Researcher: The target is a bacterial VapC family toxin from a type II toxin-antitoxin system: MKYLVDTNVCIFLMKNTYPAMTRRFLSMDPSDFYISSVTLYELEYGAEKSKWGERNRNNLMLFLSPFSIIPFDSNDAYYAGKIRNYLEEKGTLIGPYDIQIAAQGLARNMVVLTHNVDEFKRVPDLKTEDWVA

The starting antibody Fv, numbered sequentially along each chain, is: VH: DVQLQESGPSLVKPSQTLSLTCSVTGDSITSYDWSWIRKFPGNRLEYMGYVDIDGDTNYNPSLKSRISITRDTSKNQYYLDLNSVTTEDTATYYCANFWGEYWGQGTLVTVSA VL: DIVLTQSPATLSVTPGNSVSLSCRASQSIGKSLHWYQQKSHESPRLLIKAASQLMSGIPSRFSGSGSGTDFTLSINSVETEDFGMYFCQQNFFMLVTFGGGTKLEIK

Where does it sit?

Modeller: On a largely helical surface. Light-chain CDR-L3 covers a hydrophobic patch that includes target T22, F25, L26, F63, P66 and F67, while CDR-L1 lies by target L62 and S65. The heavy chain meets target W52, R55, K15 and N16. All structures and outcomes here are computed predictions, untested by experiment.

Researcher: The first trial is light-chain H34I. Is a gain, a loss or no change predicted?

Modeller: A predicted loss. H34, in CDR-L1, rests against target L62, and with isoleucine the complex cannot be placed reliably. A branched aliphatic side chain may be a poor substitute for the flat, polar ring. The starting design stays.

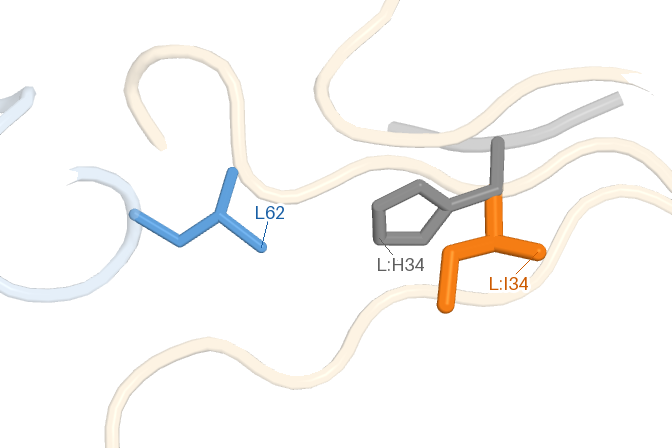
Light-chain H34I beside target L62, with the old side chain gray, the new one orange and target residues blue. These views use one predicted model apiece and draw its polar contacts as dashes; the text follows the consensus of the predictions, so the two can differ.

Researcher: Give the expected outcome of light-chain G30L relative to the starting design.

Modeller: Likely much impaired. G30, in CDR-L1, only grazes target S65 and P66, and the variant has no dependable binding arrangement. The loop may need glycine's backbone freedom, or lack room for a bulky side chain.

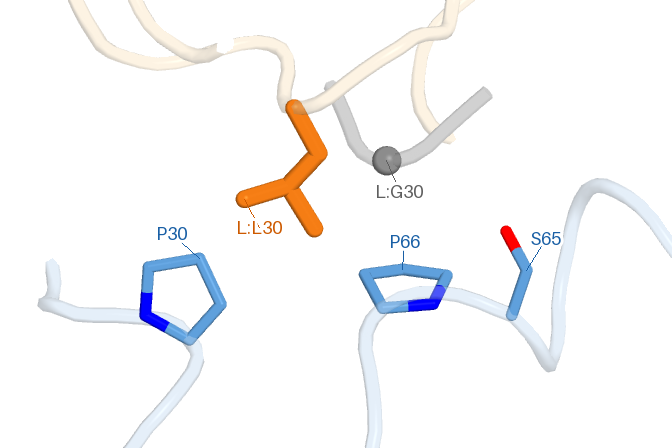
Light-chain G30L with target P30, S65 and P66.

Researcher: What's the predicted binding outcome of heavy-chain S31L?

Modeller: No meaningful shift. Both residues lean on target W52 from CDR-H1, and leucine adds a backbone hydrogen bond to target R55. That brings no evident benefit, so serine stays.

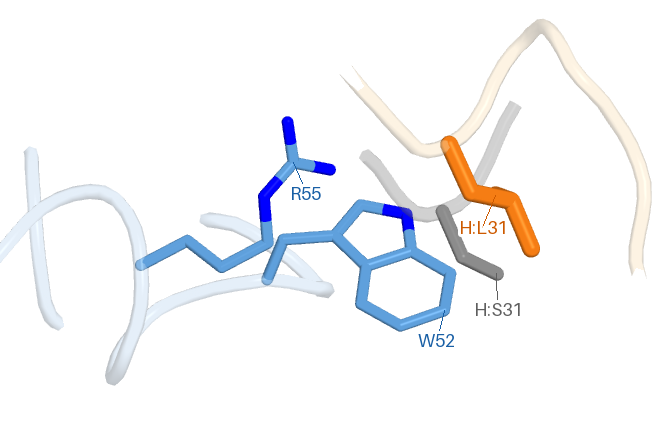
Heavy-chain S31L with target W52 and R55.

Researcher: Is light-chain F93L modelled as a stronger binder or a weaker one?

Modeller: A stronger one, as modelled. In CDR-L3, leucine keeps phenylalanine's contacts with target L13, T22, L26 and F63 but gives up F25 and F67. Light-chain F92 picks up target F67, while heavy-chain D52 loses its salt bridge to target K15. A smaller hydrophobic side chain may let the loop settle better into the patch. This becomes the best design so far.

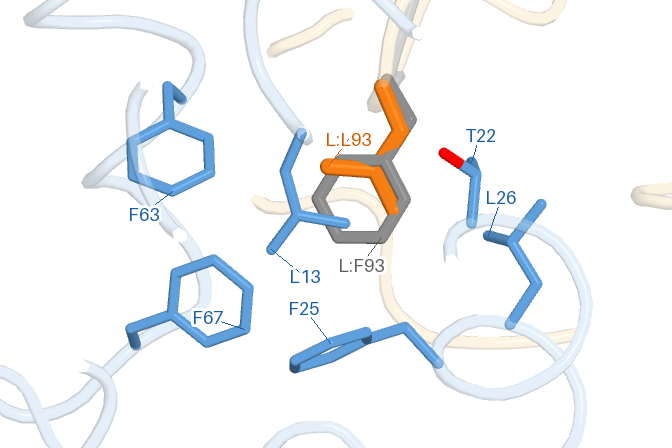
Light-chain F93L among target L13, T22, F25, L26, F63 and F67.

Researcher: Might heavy-chain S31N and I53V with light-chain S32A and F92W be expected to bind more poorly?

Modeller: No; they are predicted to bind better. Light-chain W92 keeps target L26, P66 and F67, adds P30 and F63, and hydrogen-bonds to the F63 backbone. Light-chain A32 trades serine's hydrogen bond to the target L62 backbone for nonpolar contact. Heavy-chain V53, in CDR-H2, touches target R55 as well as W52, and N31 remains peripheral. A few contacts go, including light-chain L93 with target L13.

Tryptophan's broad ring is a plausible contributor, but no mutation is isolated. All four carry forward.

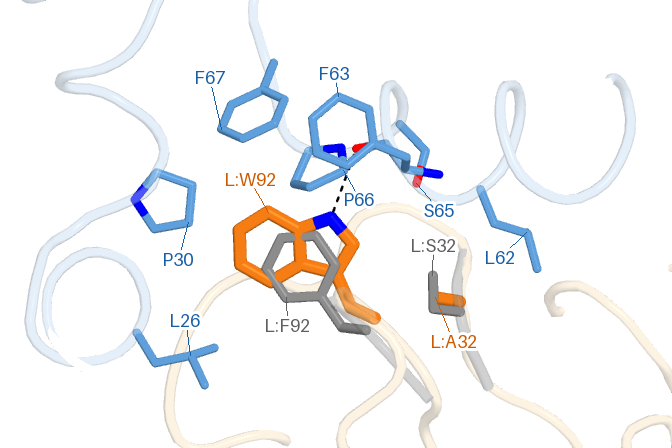
Light-chain F92W and S32A with target L26, P30, L62, F63, P66 and F67.

Researcher: Take heavy-chain N31I and N58T with light-chain S28F and W92Y. Predicted gain, loss or no change?

Modeller: A large predicted loss. Light-chain Y92 keeps the hydrogen bond and gains target F25, but gives up P30 and F67. Heavy-chain T58 loses asparagine's hydrogen bond to target N16, I31 remains marginal, and the salt bridge from heavy-chain D54 to target K15 disappears. Light-chain F28 settles against target P30 and P66, apparently without making up for the rest.

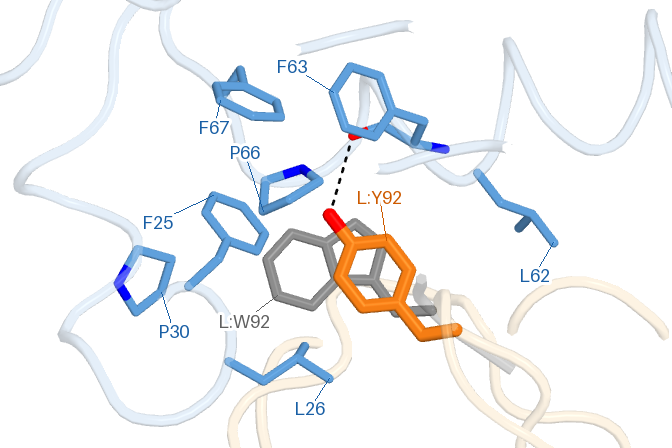
Light-chain W92Y with target F25, L26, P30, F63, P66 and F67.

Researcher: Give the expected outcome of heavy-chain N31S and D54P with light-chain I29L and A32N, against the best design so far.

Modeller: Likely comparable. The antibody shifts on the target. Light-chain N32 hydrogen-bonds to target S65 and the L62 backbone, heavy-chain S31 forms a backbone hydrogen bond with target R57, and light-chain L29 stays marginal. Heavy-chain P54 cannot keep the salt bridge to target K15, and the heavy-chain D33 and N58 links to target R55 and N16 also go. Gains and losses may cancel; nothing is kept.

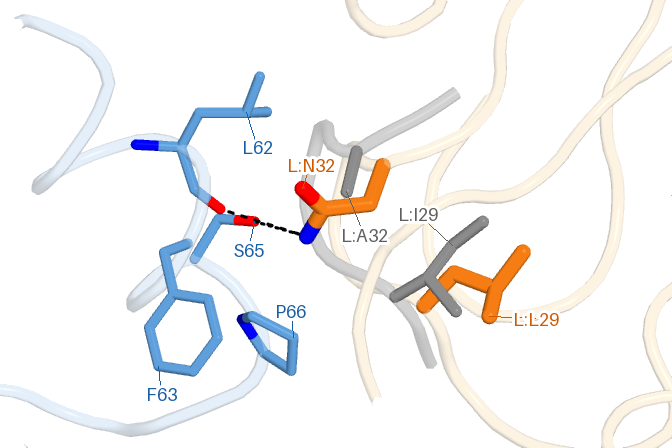
Light-chain A32N and I29L with target L62, F63, S65 and P66.

Researcher: What's the predicted outcome of heavy-chain V53S with light-chain I29V, K31S and L93F?

Modeller: A predicted reduction. Heavy-chain S53 loses valine's hold on target W52 and R55, and the D33 salt bridge goes too. Light-chain F93 adds target F25, but light-chain I2 and L95 lose target L26 and T22 respectively. Light-chain S31 keeps the backbone hydrogen bond to target S65, and V29 changes little. Lost nonpolar contact on both chains may be responsible.

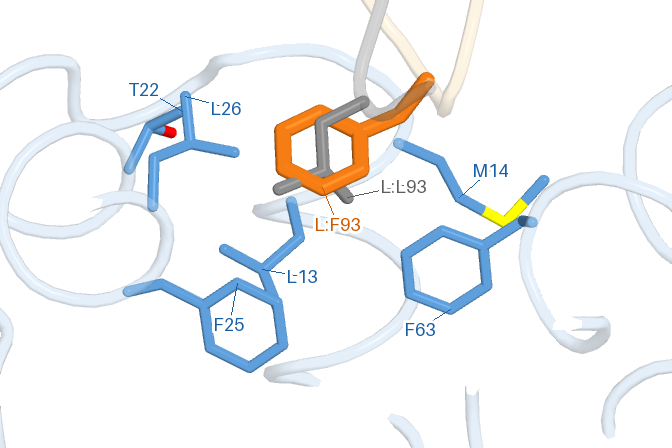
Light-chain L93F with target T22, F25, L26 and F63.

Researcher: Do light-chain I29M, L93G and L95F make a stronger or a weaker predicted binder?

Modeller: A far weaker one, by prediction, with no trustworthy placement. Glycine removes the side chain that met target T22, L26 and F63, while phenylalanine adds bulk where light-chain L95 met target T22 and L26. Either could disrupt the patch, and I29M, at the edge, cannot be ruled out.

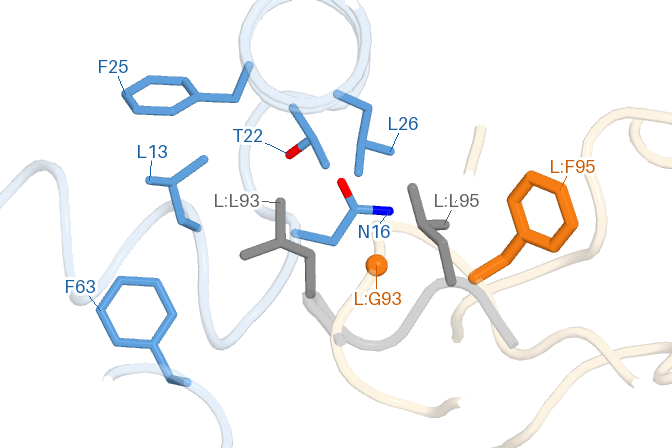
Light-chain L93G and L95F laid onto the earlier design's pose, with target T22, L26 and F63.

Researcher: Might heavy-chain V53I with light-chain K31Q and L93F be expected to bind more poorly?

Modeller: Yes, much poorer binding is expected. All three positions keep their partners: target W52 and R55, S65, and T22, L26 and F63, respectively. Light-chain I2 and L95 again lose target L26 and T22, perhaps because phenylalanine displaces its neighbours. The contacts don't explain so large a drop.

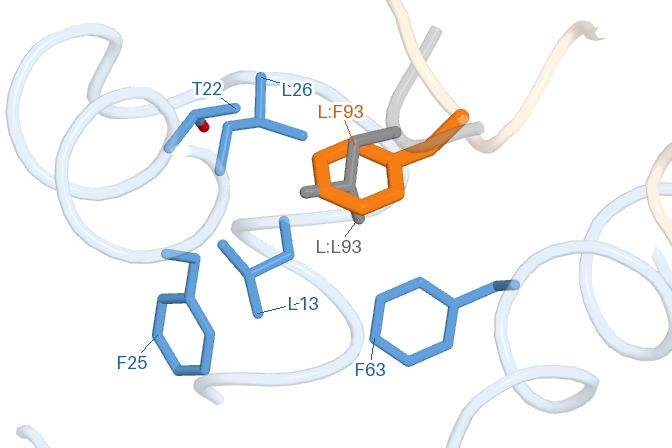
Light-chain L93F with target L13, T22, F25, L26 and F63.

Researcher: Predicted gain, loss or no change from heavy-chain V53S with light-chain A32I and W92R?

Modeller: A large predicted loss, and the complex is left uncertain. Arginine brings charge to the hydrophobic surface that tryptophan covered, isoleucine may crowd target L62, and serine removes the nonpolar group beside target W52. Their separate effects are unknown.

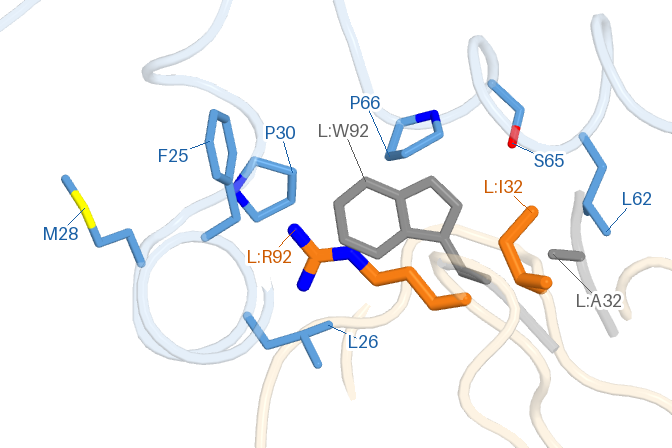
Light-chain W92R and A32I with target L26, P30, L62 and P66.

Researcher: Give the expected outcome of heavy-chain N58V with light-chain N91L and M94Y.

Modeller: Likely impaired. Heavy-chain V58 cannot make asparagine's hydrogen bond to target N16. In CDR-L3, L91 loses a faint contact with target L62. Y94 reaches target N16, T22 and L26, where methionine only brushed M14 and N59, but light-chain L93 and L95 both lose target T22. The tyrosine may be taking over contacts more than adding them.

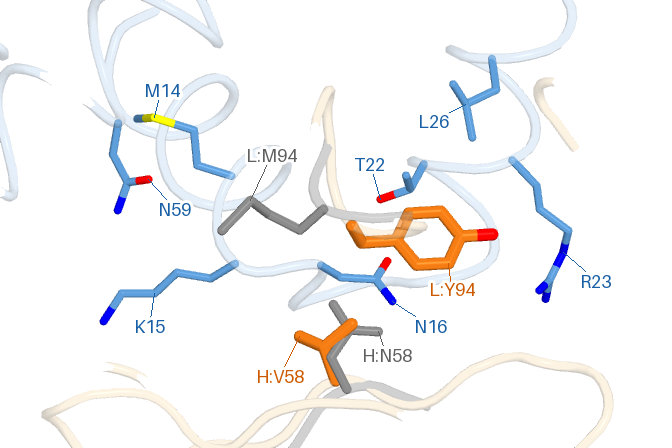
Light-chain M94Y and heavy-chain N58V with target M14, K15, N16, T22 and L26.

Researcher: What's the predicted outcome of heavy-chain N31I and V53W with light-chain W92M and L93G?

Modeller: A large predicted reduction, with no reliable arrangement. The light chain gives up both the ring and the leucine covering target L26 and F63, which probably matters. Heavy-chain W53 may also be too bulky beside target W52, while position 31 had little contact to lose.

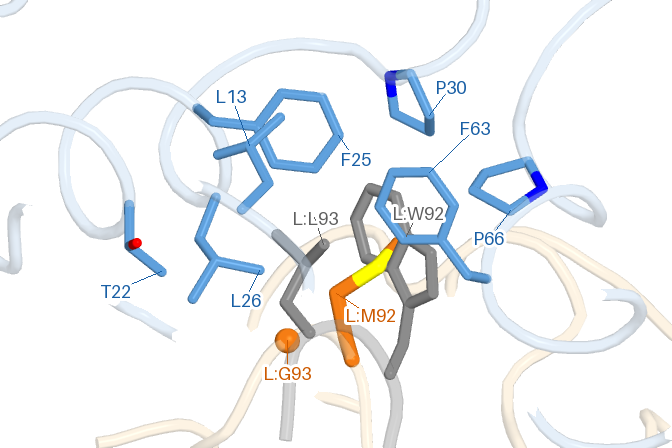
Light-chain W92M and L93G with target T22, L26, P30, F63 and P66.

Researcher: Are light-chain I29V, K31I and N91G modelled as making a stronger binder or a weaker one?

Modeller: A stronger one, as modelled. I31 keeps the backbone hydrogen bond to target S65 and adds contact with target M61 and L62, a nonpolar surface that plausibly suits isoleucine better than lysine. V29 still skims target S65 and P66, and G91 has no consistent partner. Either could help by adjusting loop shape, so credit remains shared. This is now the best design so far.

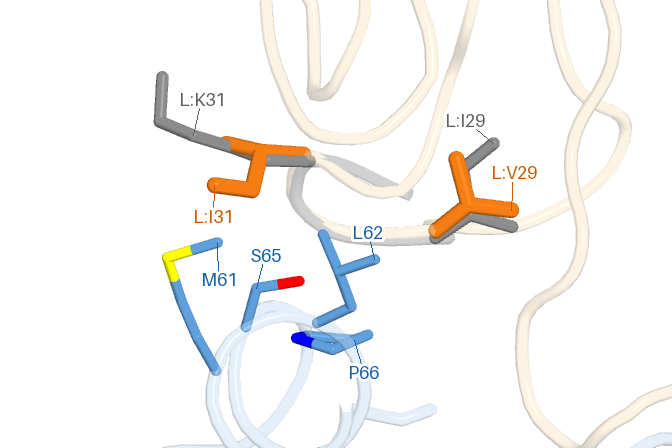
Light-chain K31I and I29V with target M61, L62, S65 and P66.

Researcher: Might light-chain G30Y, L93N, M94Y and L95I be expected to bind more poorly?

Modeller: Yes, far poorer binding is expected, and no credible complex emerges. Polar N93 replaces the leucine facing target T22, L26 and F63, and bulk returns to position 30, where leucine alone was unfavorable. Y94 and I95 also reshape CDR-L3 near target M14 and L26, so the cause is unresolved.

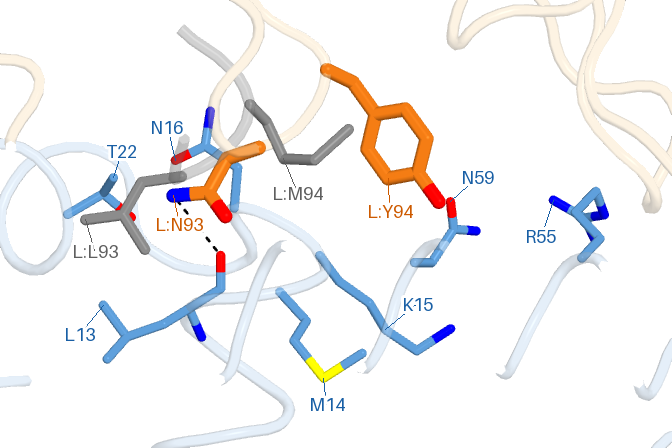
Light-chain L93N and M94Y with target L13, M14, N16 and T22.

Researcher: Predicted gain, loss or no change from heavy-chain D33K, D52I and N58T with light-chain L95P?

Modeller: A large predicted loss, without a dependable placement. Heavy-chain K33 puts positive charge where aspartate paired with target R55, I52 removes another nearby acid, and T58 replaces the partner of target N16. Proline may also distort CDR-L3 where leucine met target L26.

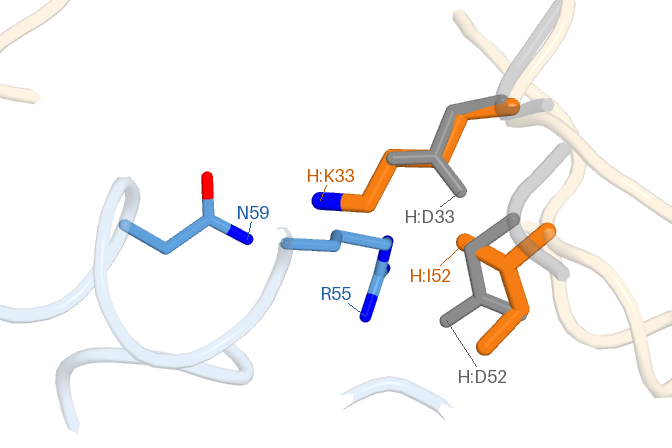
Heavy-chain D33K and D52I laid onto the earlier design's pose, with target R55 and N59.

Researcher: Give the expected outcome of heavy-chain T30Y and D52F with light-chain S28K.

Modeller: Likely impaired. Light-chain K28 gains a salt bridge to target D29 and contact with P30. Heavy-chain F52 lies against target R55, but V53 loses that residue, N58 loses its hydrogen bond to target N16, and Y30 no longer brushes target W52. The heavy-chain disturbance may outweigh the new charge pair.

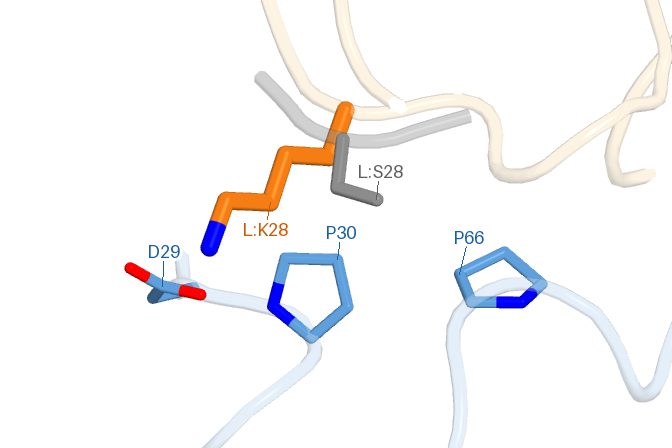
Light-chain S28K with target D29, P30 and P66.

Researcher: Which design is best overall?

Modeller: The one carrying heavy-chain S31N and I53V with light-chain I29V, K31I, S32A, N91G, F92W and F93L. It is predicted to bind far better than the start, with moderate confidence in its interface.

Its sequence is: VH: DVQLQESGPSLVKPSQTLSLTCSVTGDSITNYDWSWIRKFPGNRLEYMGYVDVDGDTNYNPSLKSRISITRDTSKNQYYLDLNSVTTEDTATYYCANFWGEYWGQGTLVTVSA VL: DIVLTQSPATLSVTPGNSVSLSCRASQSVGIALHWYQQKSHESPRLLIKAASQLMSGIPSRFSGSGSGTDFTLSINSVETEDFGMYFCQQGWLMLVTFGGGTKLEIK

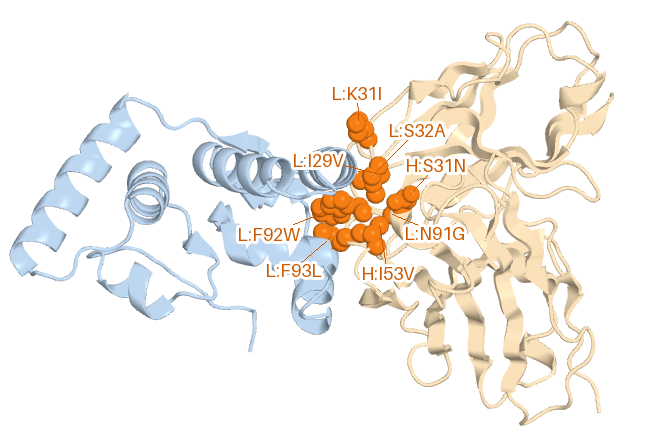
The whole final complex, target pale blue and binder pale orange, with side chains that differ from the start as orange spheres.

Researcher: What does this target want from a binder?

Modeller: The predictions favor well-fitted hydrophobic side chains on the light chain: tryptophan at 92 across target L26, P30, F63, P66 and F67, leucine at 93 against T22, L26 and F63, and leucine at 95 beside L26. Light-chain I31 and A32 cover target M61 and L62, with a backbone hydrogen bond from I31 to target S65.

On the heavy chain, they favor an acid at 33 for target R55, a compact nonpolar residue at 53 for W52 and R55, and asparagine at 58 for N16, with heavy-chain W99 retained against target L62.

They disfavor bulk at light-chain 30, isoleucine at 34, charge at 92, and glycine, asparagine or phenylalanine at 93, as well as reversing the charge of heavy-chain D33. Only light-chain G30L, H34I and F93L isolate any of these preferences; the rest are inferred from combinations.